Biochemist: The target is an archaeal transcription regulator PadR N-terminal domain-containing protein.

Target sequence: MFVAMFVDIEHPHEHYKPYHHHPHHKDVEPPPLPPIRGLLSLAILCLIKQKPTYGSQVYQDLKEKFGLAAPRPLIYTLLRRLEKGGLVTSTWEIPESGPARRVYRITEEGLDILKDAAVKLREIIPLIEKIIKAIEEN

Starting minibinder: SRDDEIEAHIEDFDEQADHLLEVLEAGKKEAAARIARDFMRRNGMSLEDFIRRLYEFNEDLGREIERLL

Computed backbone of the complex, before any changes:
Amino acid sequence: MFVAMFVDIEHPHEHYKPYHHHPHHKDVEPPPLPPIRGLLSLAILCLIKQKPTYGSQVYQDLKEKFGLAAPRPLIYTLLRRLEKGGLVTSTWEIPESGPARRVYRITEEGLDILKDAAVKLREIIPLIEKIIKAIEEN
Amino acid sequence: SRDDEIEAHIEDFDEQADHLLEVLEAGKKEAAARIARDFMRRNGMSLEDFIRRLYEFNEDLGREIERLL
């Protein structure tokens, strides 16, 4: 379970802000701490970075590589948002055998978002460790 | 056409539902209705079961497709 150290708030009206939104190059606010769906989106983007993939493959790989069992509708919603934000692109493919499938590929913007996310997540790890220790301290 | 060929080869329900959302977001309501009827026919799926599964996938999708059919 990837619970963001910052806050794990699940609200029907909570807004997820895509990382691809860049209002200005100068004076850009730091991106908000990612919500739980933001971590799920990063995991999906990691899967697509490794290889072009499609929705049912994402479902399986999330379970295998990250131990995440996300509902299929949510995965497709997140994939659509990633594409709308320019972090991935997709094409329909009809293999010689088997069903047509929408294949997603990461963009340069998607790769940049992952690099930035890795830096920010790494900066938060010492805080997570301190909080865990405080919780466990007798 | 390529769009027709793609649509004829979508077998997974969730993939079909996602495609219908894309078609509706493009404003192509008549195409969405045709695609929905073709999928039901290919899979022997009742209208009631199809609409129910669309609602489970996405409430707005279920509502819009139900209204179009």
């Amino acid at each position: 379970m990837f619970v963001a150290m910052f806050v794990d708030i699940e609200h029907p009206h909570e807004h997820y802000k895509p990382y691809h939104h860049h209002p200005h190059h100068k004076d850009v606010e730091p991106p908000p701490l990612p919500p739980i769906r933001g971590l799920l989106s990063l995991a999906i983007l990691c899967l697509i970075k490794q290889k072009p993939t499609y929705g049912s493959q994402v479902y399986q790989d999330l379970k295998e590589k990250f131990g995440l069992a996300a509902p299929r509708p949510l995965i497709y919603t997140l994939l659509r948002r990633l594409e709308k934000g320019g972090l991935v692109t997709s094409t329909w493919e009809i293999p010689e055998s088997g069903p047509a499938r929408r294949v997603y590929r990461i963009t340069e913007e998607g790769l940049d978002i992952l690099k930035d996310a890795a830096v920010k997540l790494r900066e938060i790890i010492p805080l997570i460790e301190k909080i865990i220790k405080a919780i466990e301290e007798n | 056409s390529r769009d027709d060929e793609i649509e004829a080869h979508i077998e997974d329900f969730d993939e079909q539902a996602d495609h219908l959302l894309e078609v509706l977001e493009a404003g192509k309501k008549e195409a969405a209705a045709r695609i929905a009827r073709d999928f039901m026919r290919r899979n022997g799926m009742s209208l009631e079961d199809f609409i129910r599964r669309l609602y489970e996938f996405n409430e707005d999708l279920g509502r819009e497709i139900e209204r179009l059919l």

Structural biologist: All structures and effects here come from computation, not from experiment.

Biochemist: What does E5I do to the binder? Its E5 rests against target I94.

Structural biologist: The predicted effect is positive, and this variant becomes the template. I5 has no lasting contact, but binder R2 trades its hydrogen bond to the target's W92 backbone for a salt bridge with target E83, while also nearing the like-charged R80. The benefit may be indirect.

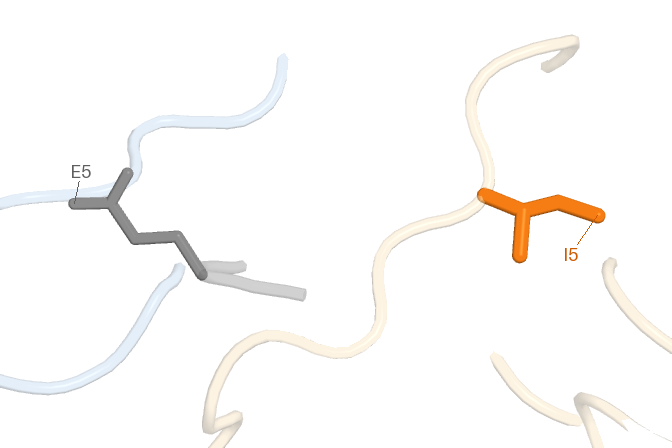
E5I, with no target residue near enough to draw; close-ups show old side chains in gray, new ones in orange and target residues in blue. Each close-up shows one of several predicted models, with close polar atoms joined by dashes; some don't hold up in repeat predictions, and the text doesn't count them.

Biochemist: And I10T/D14P? I10 lies against target W92, while D14 touches target Y76 and forms a salt bridge with R72.

Structural biologist: The predicted effect is strongly negative, with no reliable placement of the binder. Proline removes a charge and may distort helix 2, and threonine offers less hydrophobic surface. Either could be responsible.

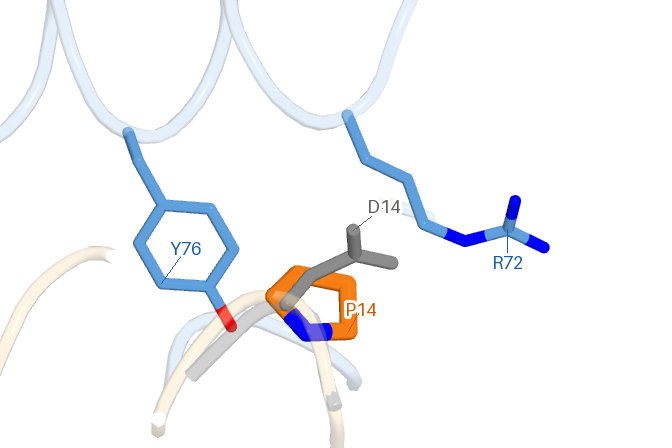
D14P, overlaid on the template's pose beside target R72 and Y76.

Biochemist: What about R2Q/D4E? R2 now pairs with target E83 and hydrogen-bonds to Y104, close to R80 and R102. D4 only grazes target W92 and R102.

Structural biologist: This pair has a negative predicted effect. Q2 holds no steady contact, and E4 stays as marginal as D4. Losing the arginine's partners is a plausible cause, though the mutations are not separated.

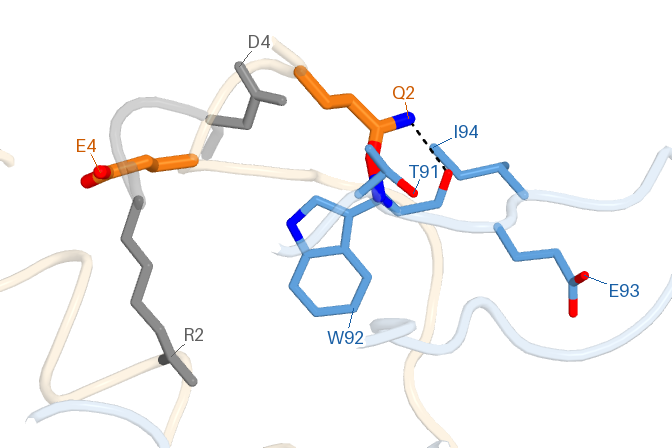
R2Q/D4E near target T91, W92, E93 and I94, with the old binder overlaid on the new pose.

Biochemist: D4T/D12N changes D4 again, along with a loop residue that just brushes target Y76. How does it fare?

Structural biologist: Its predicted effect is negative. T4 gains a backbone hydrogen bond with target W92, but binder R2 loses its contacts with target R102 and Y104. Removing two acids may also suit this arginine-rich surface poorly.

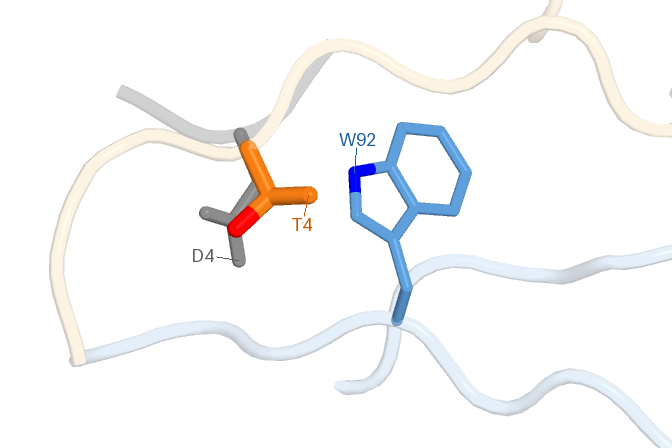
D4T beside target W92.

Biochemist: How about I5E/E15D/E22D? I5 has no regular partner. In helix 2, E15 touches target Y76 and hydrogen-bonds to the R102 backbone, while E22 hardly reaches target R80.

Structural biologist: Here the predicted effect is strongly positive, and all three mutations enter the template. The restored E5 meets target I94 again. D15 hydrogen-bonds to target Y76, contacts W92 and forms a salt bridge with R101. D22 bridges target R80 and R102, and binder D18 also picks up R102. The shorter aspartates probably position their charges better among the arginines, but no single mutation can take the credit.

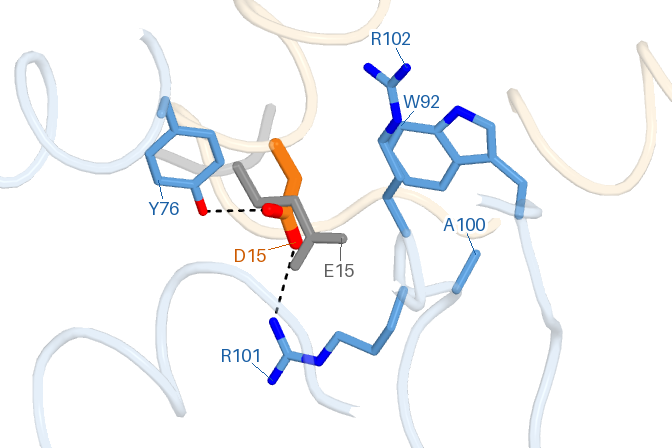
E15D among target Y76, W92, A100, R101 and R102.

Biochemist: E7, in helix 1, makes no consistent contact with the target. What happens with E7G?

Structural biologist: The effect is predicted to be strongly negative, and the binding mode becomes uncertain. The contacts do not explain this result.

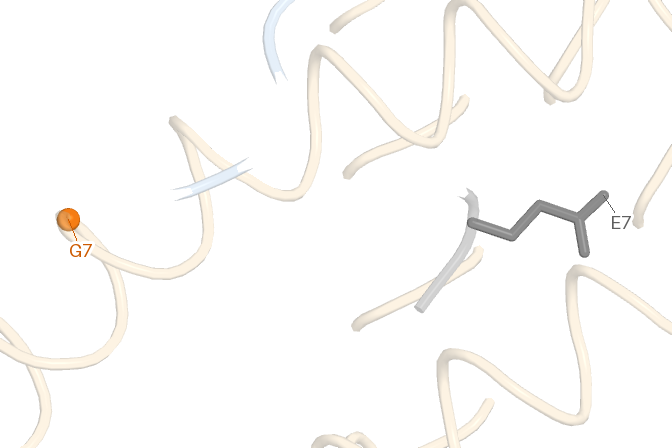
E7G overlaid on the template's pose, with no target residue close enough to show.

Biochemist: And D49E, at a helix 4 position that also lacks a target partner?

Structural biologist: The predicted effect is neutral, so the template keeps D49. E49 likewise makes no stable contact, which fits a conservative swap outside the interface.

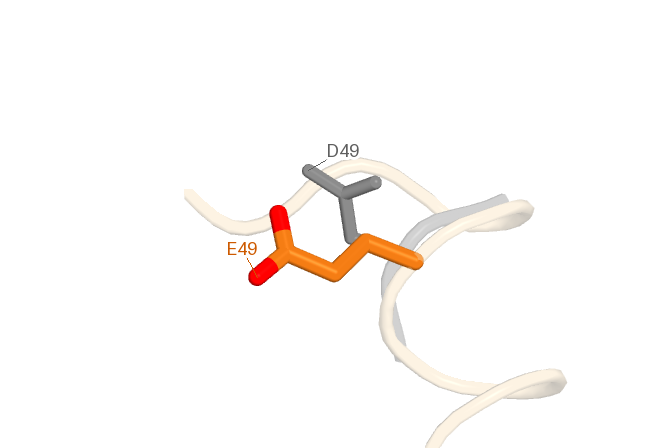
D49E, with no target residue within drawing distance.

Biochemist: What of D18Q/E56G? D18 lies on target Y76, forms salt bridges with R80 and R102, and makes a backbone hydrogen bond with R80. E56 skims target P73.

Structural biologist: Together they have a large negative predicted effect, and no convincing complex emerges. I suspect the lost charge between two arginines, although glycine could also weaken helix 4.

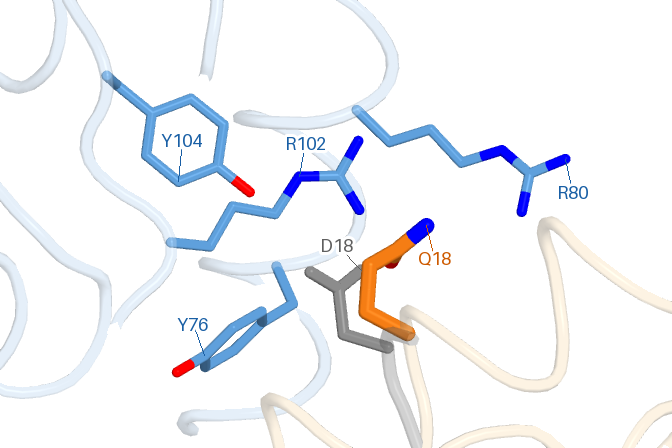
D18Q with target Y76, R80, R102 and Y104.

Biochemist: E11D/D18Q/D22G combines that D18 mutation with changes at E11, which touches target P99, and D22, which bridges target R80 and R102. What follows?

Structural biologist: A strongly negative predicted effect, with the binder's position unresolved. Two acids serving the same arginines disappear at once, a likely cost, but shortening E11 may contribute.

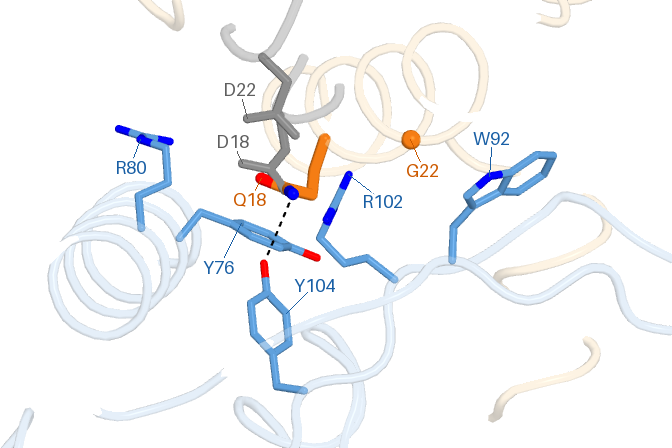
D18Q/D22G with target Y76, R80, W92, R102 and Y104.

Biochemist: What does D15T do alone? D15 engages target Y76, W92 and R101.

Structural biologist: Its predicted effect is strongly negative. T15 still touches W92 but loses the hydrogen bond and the salt bridge, and binder D12 and D14 both lose their salt bridges to target R72. The carboxylate seems to help align this whole stretch.

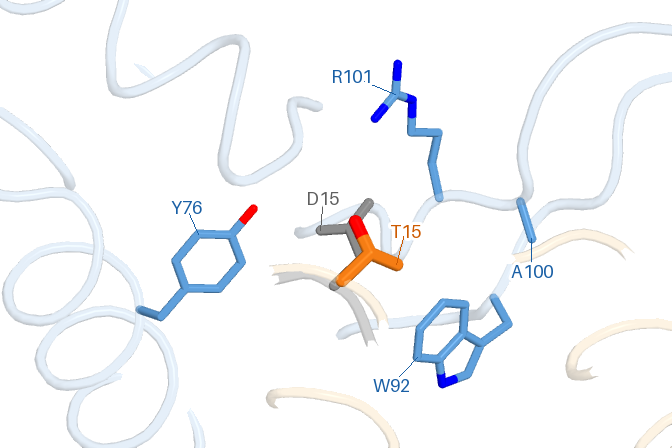
D15T beside target Y76, W92, A100 and R101.

Biochemist: And L21N, where the helix 2 leucine leans on target R80?

Structural biologist: The predicted effect is negative. N21 scarcely reaches R80. Leucine probably covers the nonpolar part of the arginine side chain, which a polar asparagine does less well.

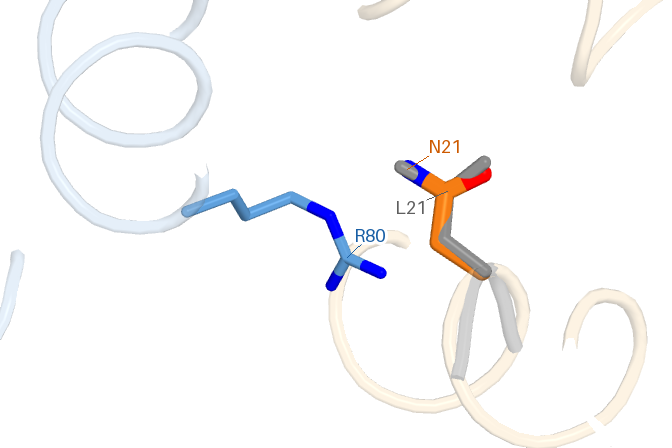
L21N next to target R80.

Biochemist: How does H9R/D15F/D22E compare? H9 touches target I94 and shares a backbone-to-backbone hydrogen bond with A100. Between them, D15 and D22 pair with target R80, R101 and R102.

Structural biologist: The predicted effect is strongly negative, leaving no trustworthy arrangement to inspect. Phenylalanine replaces a well-connected acid with a bulky ring, and arginine adds positive charge near a basic surface. Their costs cannot be separated from that of lengthening D22.

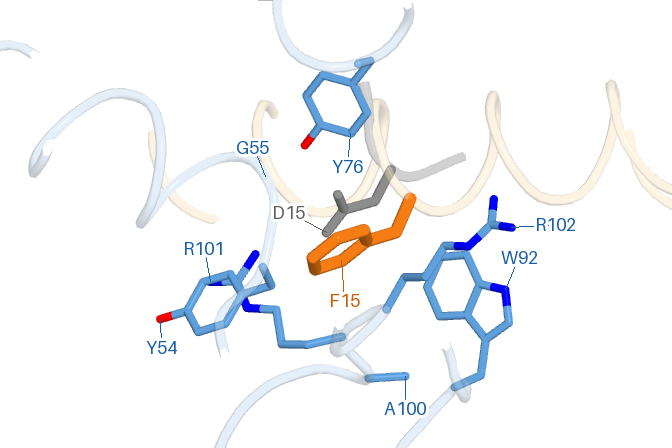
D15F overlaid on the template's pose among target Y54, G55, Y76, W92, A100, R101 and R102.

Biochemist: What about E5H/F57H? E5 contacts target I94, and F57, in helix 4, sits against target P73 and Y76.

Structural biologist: That gives a large negative predicted effect, with no dependable docking. Histidine is smaller and more polar than phenylalanine and may cover those two rings poorly, though E5H could matter too.

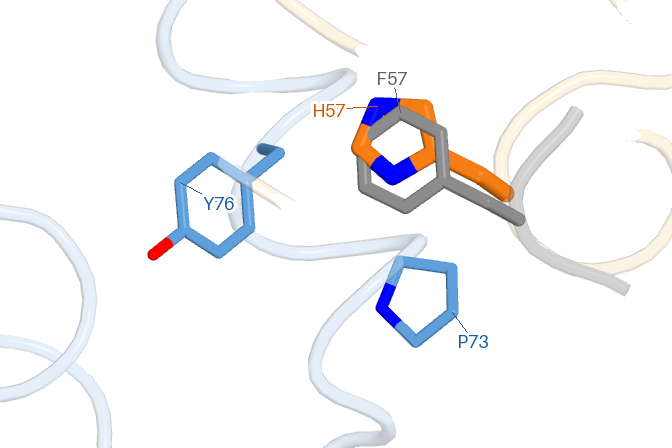
F57H with target P73 and Y76.

Biochemist: Then F57I by itself, at that same contact?

Structural biologist: The predicted effect is strongly negative. I57 keeps target P73 but loses Y76. Being hydrophobic is apparently not enough, and the reach and flat face of phenylalanine may be what lets it span both.

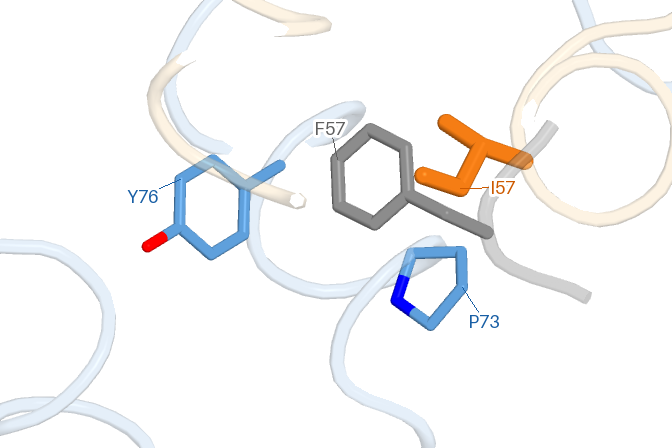
F57I with target P73 and Y76.

Biochemist: In I10G/L21D/D22Y, I10 starts against target W92, L21 against R80, and D22 paired with R80 and R102. What is the result?

Structural biologist: A strongly negative effect is predicted, and the binder shifts. G10 makes a backbone hydrogen bond with target R72, D21 pairs with R80, and Y22 meets W92. Meanwhile binder I6 leaves target W92 and I94, and H9 loses its bond to target A100. The new contacts apparently cannot replace the old ones.

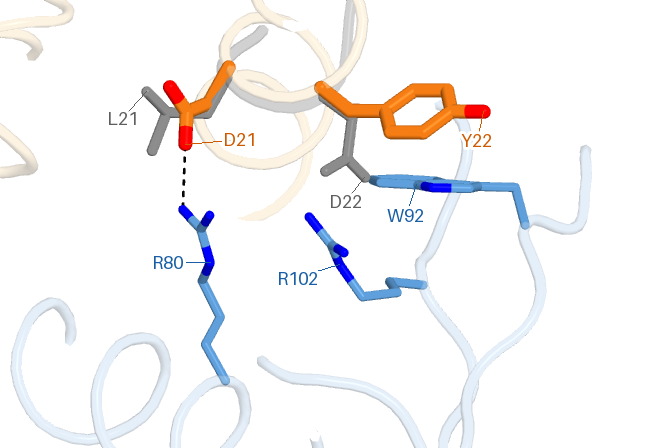
L21D/D22Y near target R80, W92 and R102, with the old binder overlaid on the new pose.

Biochemist: And D14Y/F39Y/E56D? D14 pairs with target R72 and touches Y76, F39 in helix 3 has no steady target partner, and E56 grazes target P73.

Structural biologist: Their predicted effect is strongly negative. Y14 touches the same residues but cannot form the salt bridge, while Y39 and D56 add nothing. Contacts also vanish elsewhere, including binder E5 with target I94 and binder E25 with target K84. The missing charge at position 14 is one likely cause.

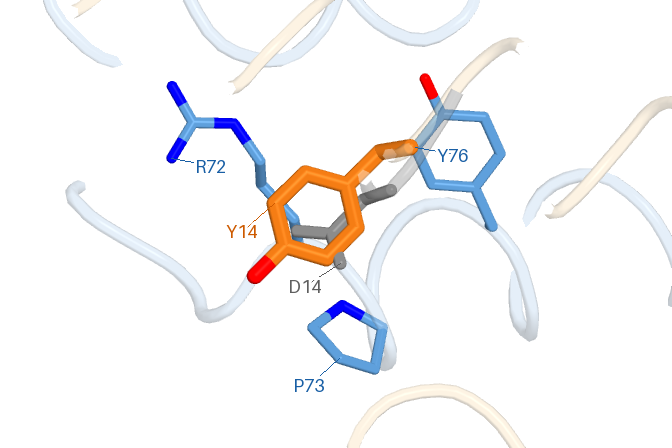
D14Y near target R72, P73 and Y76, with the old binder overlaid on the new pose.

Biochemist: What if the variant is H9Y/D14Y, changing that aspartate and the histidine beside target I94 and A100?

Structural biologist: The predicted effect is again strongly negative, this time without a credible bound structure. That fits a need for D14's charge, although position 14 has not been changed alone.

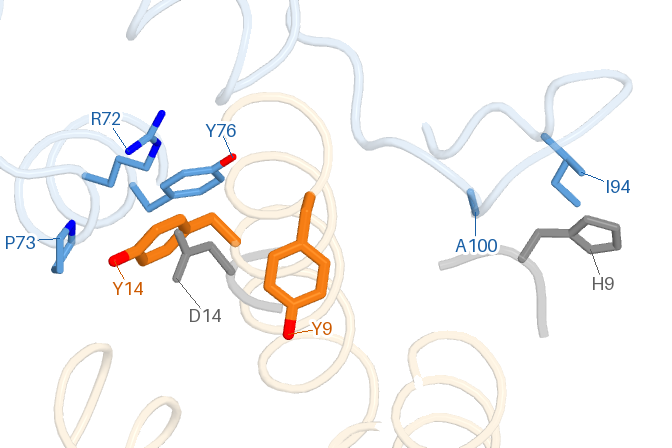
H9Y/D14Y with target R72, P73, Y76, I94 and A100.

Biochemist: How about D22T/F57Y? D22 holds target R80 and R102, and F57 covers target P73 and Y76.

Structural biologist: It has a strongly negative predicted effect, and the binder cannot be placed with confidence. Threonine cannot make salt bridges, and tyrosine's hydroxyl may be hard to accommodate. Either or both could matter.

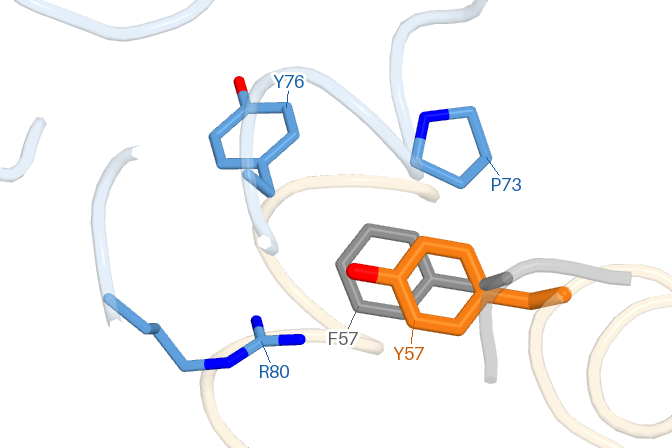
F57Y near target P73, Y76 and R80.

Biochemist: And E7G/N43K? Neither E7 in helix 1 nor N43 in helix 3 has a persistent target contact.

Structural biologist: The predicted effect is positive, so this becomes the template. Neither new residue steadily touches the target. Binder D22 gains a hydrogen bond to target W92, while D15 loses its packing there and I6 leaves target I94. Since E7G alone is strongly negative, N43K seems to change how the glycine is tolerated, but the contacts do not show why.

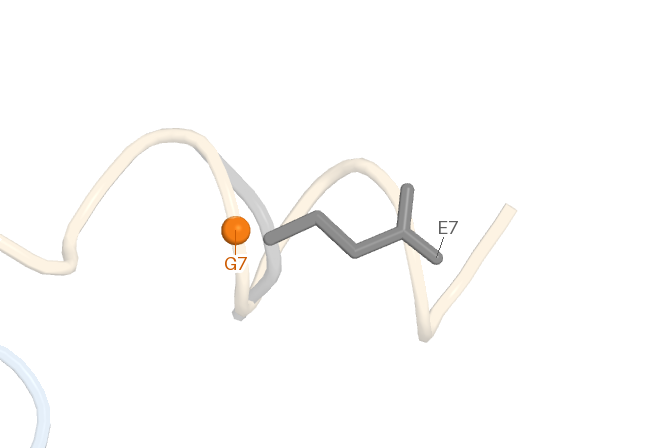
E7G, with no target residue near enough to appear.

Biochemist: Which design comes out best overall?

Structural biologist: That one, which carries E7G/E15D/E22D/N43K relative to the start. The combined predicted effect is strongly positive, and the interface is modelled with confidence.

Its sequence is: SRDDEIGAHIEDFDDQADHLLDVLEAGKKEAAARIARDFMRRKGMSLEDFIRRLYEFNEDLGREIERLL

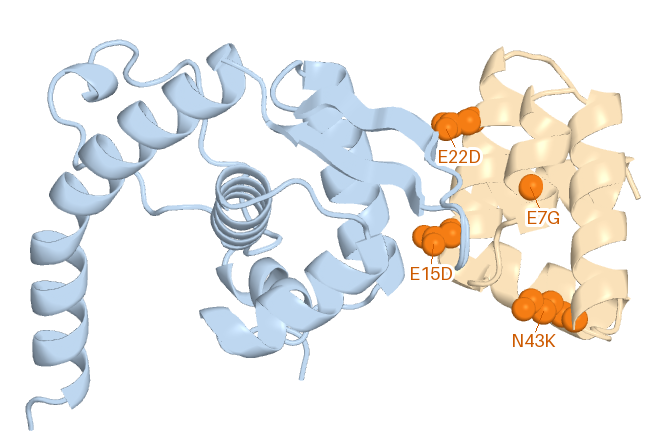
The final complex, with the target pale blue, the binder pale orange and side chains that differ from the start as orange spheres.

Biochemist: So what does this target want from a binder?

Structural biologist: The predictions favor an acidic face, in and just before helix 2, matched to the target's arginines. Binder D12 and D14 pair with target R72, D15 with R101, D18 and D22 with R80 and R102, and E25 with R80. Aspartate is favored at 15 and 22, with direct single-mutation evidence only at 15.

They also favor close packing around those charges: phenylalanine at 57 across target P73 and Y76, and leucine at 21 along target R80. In the best model, binder I6, I10 and H19 gather on target W92, R2 bonds to its backbone, and E5 and H9 meet target I94, though their individual contributions are less certain.

The predictions argue against neutralizing the interface acids, replacing them with aromatic rings or proline, making position 21 polar, or exchanging F57, even for a hydrophobic isoleucine. Binder positions without target contacts, such as 7 and 43, can still matter and are best judged in combination.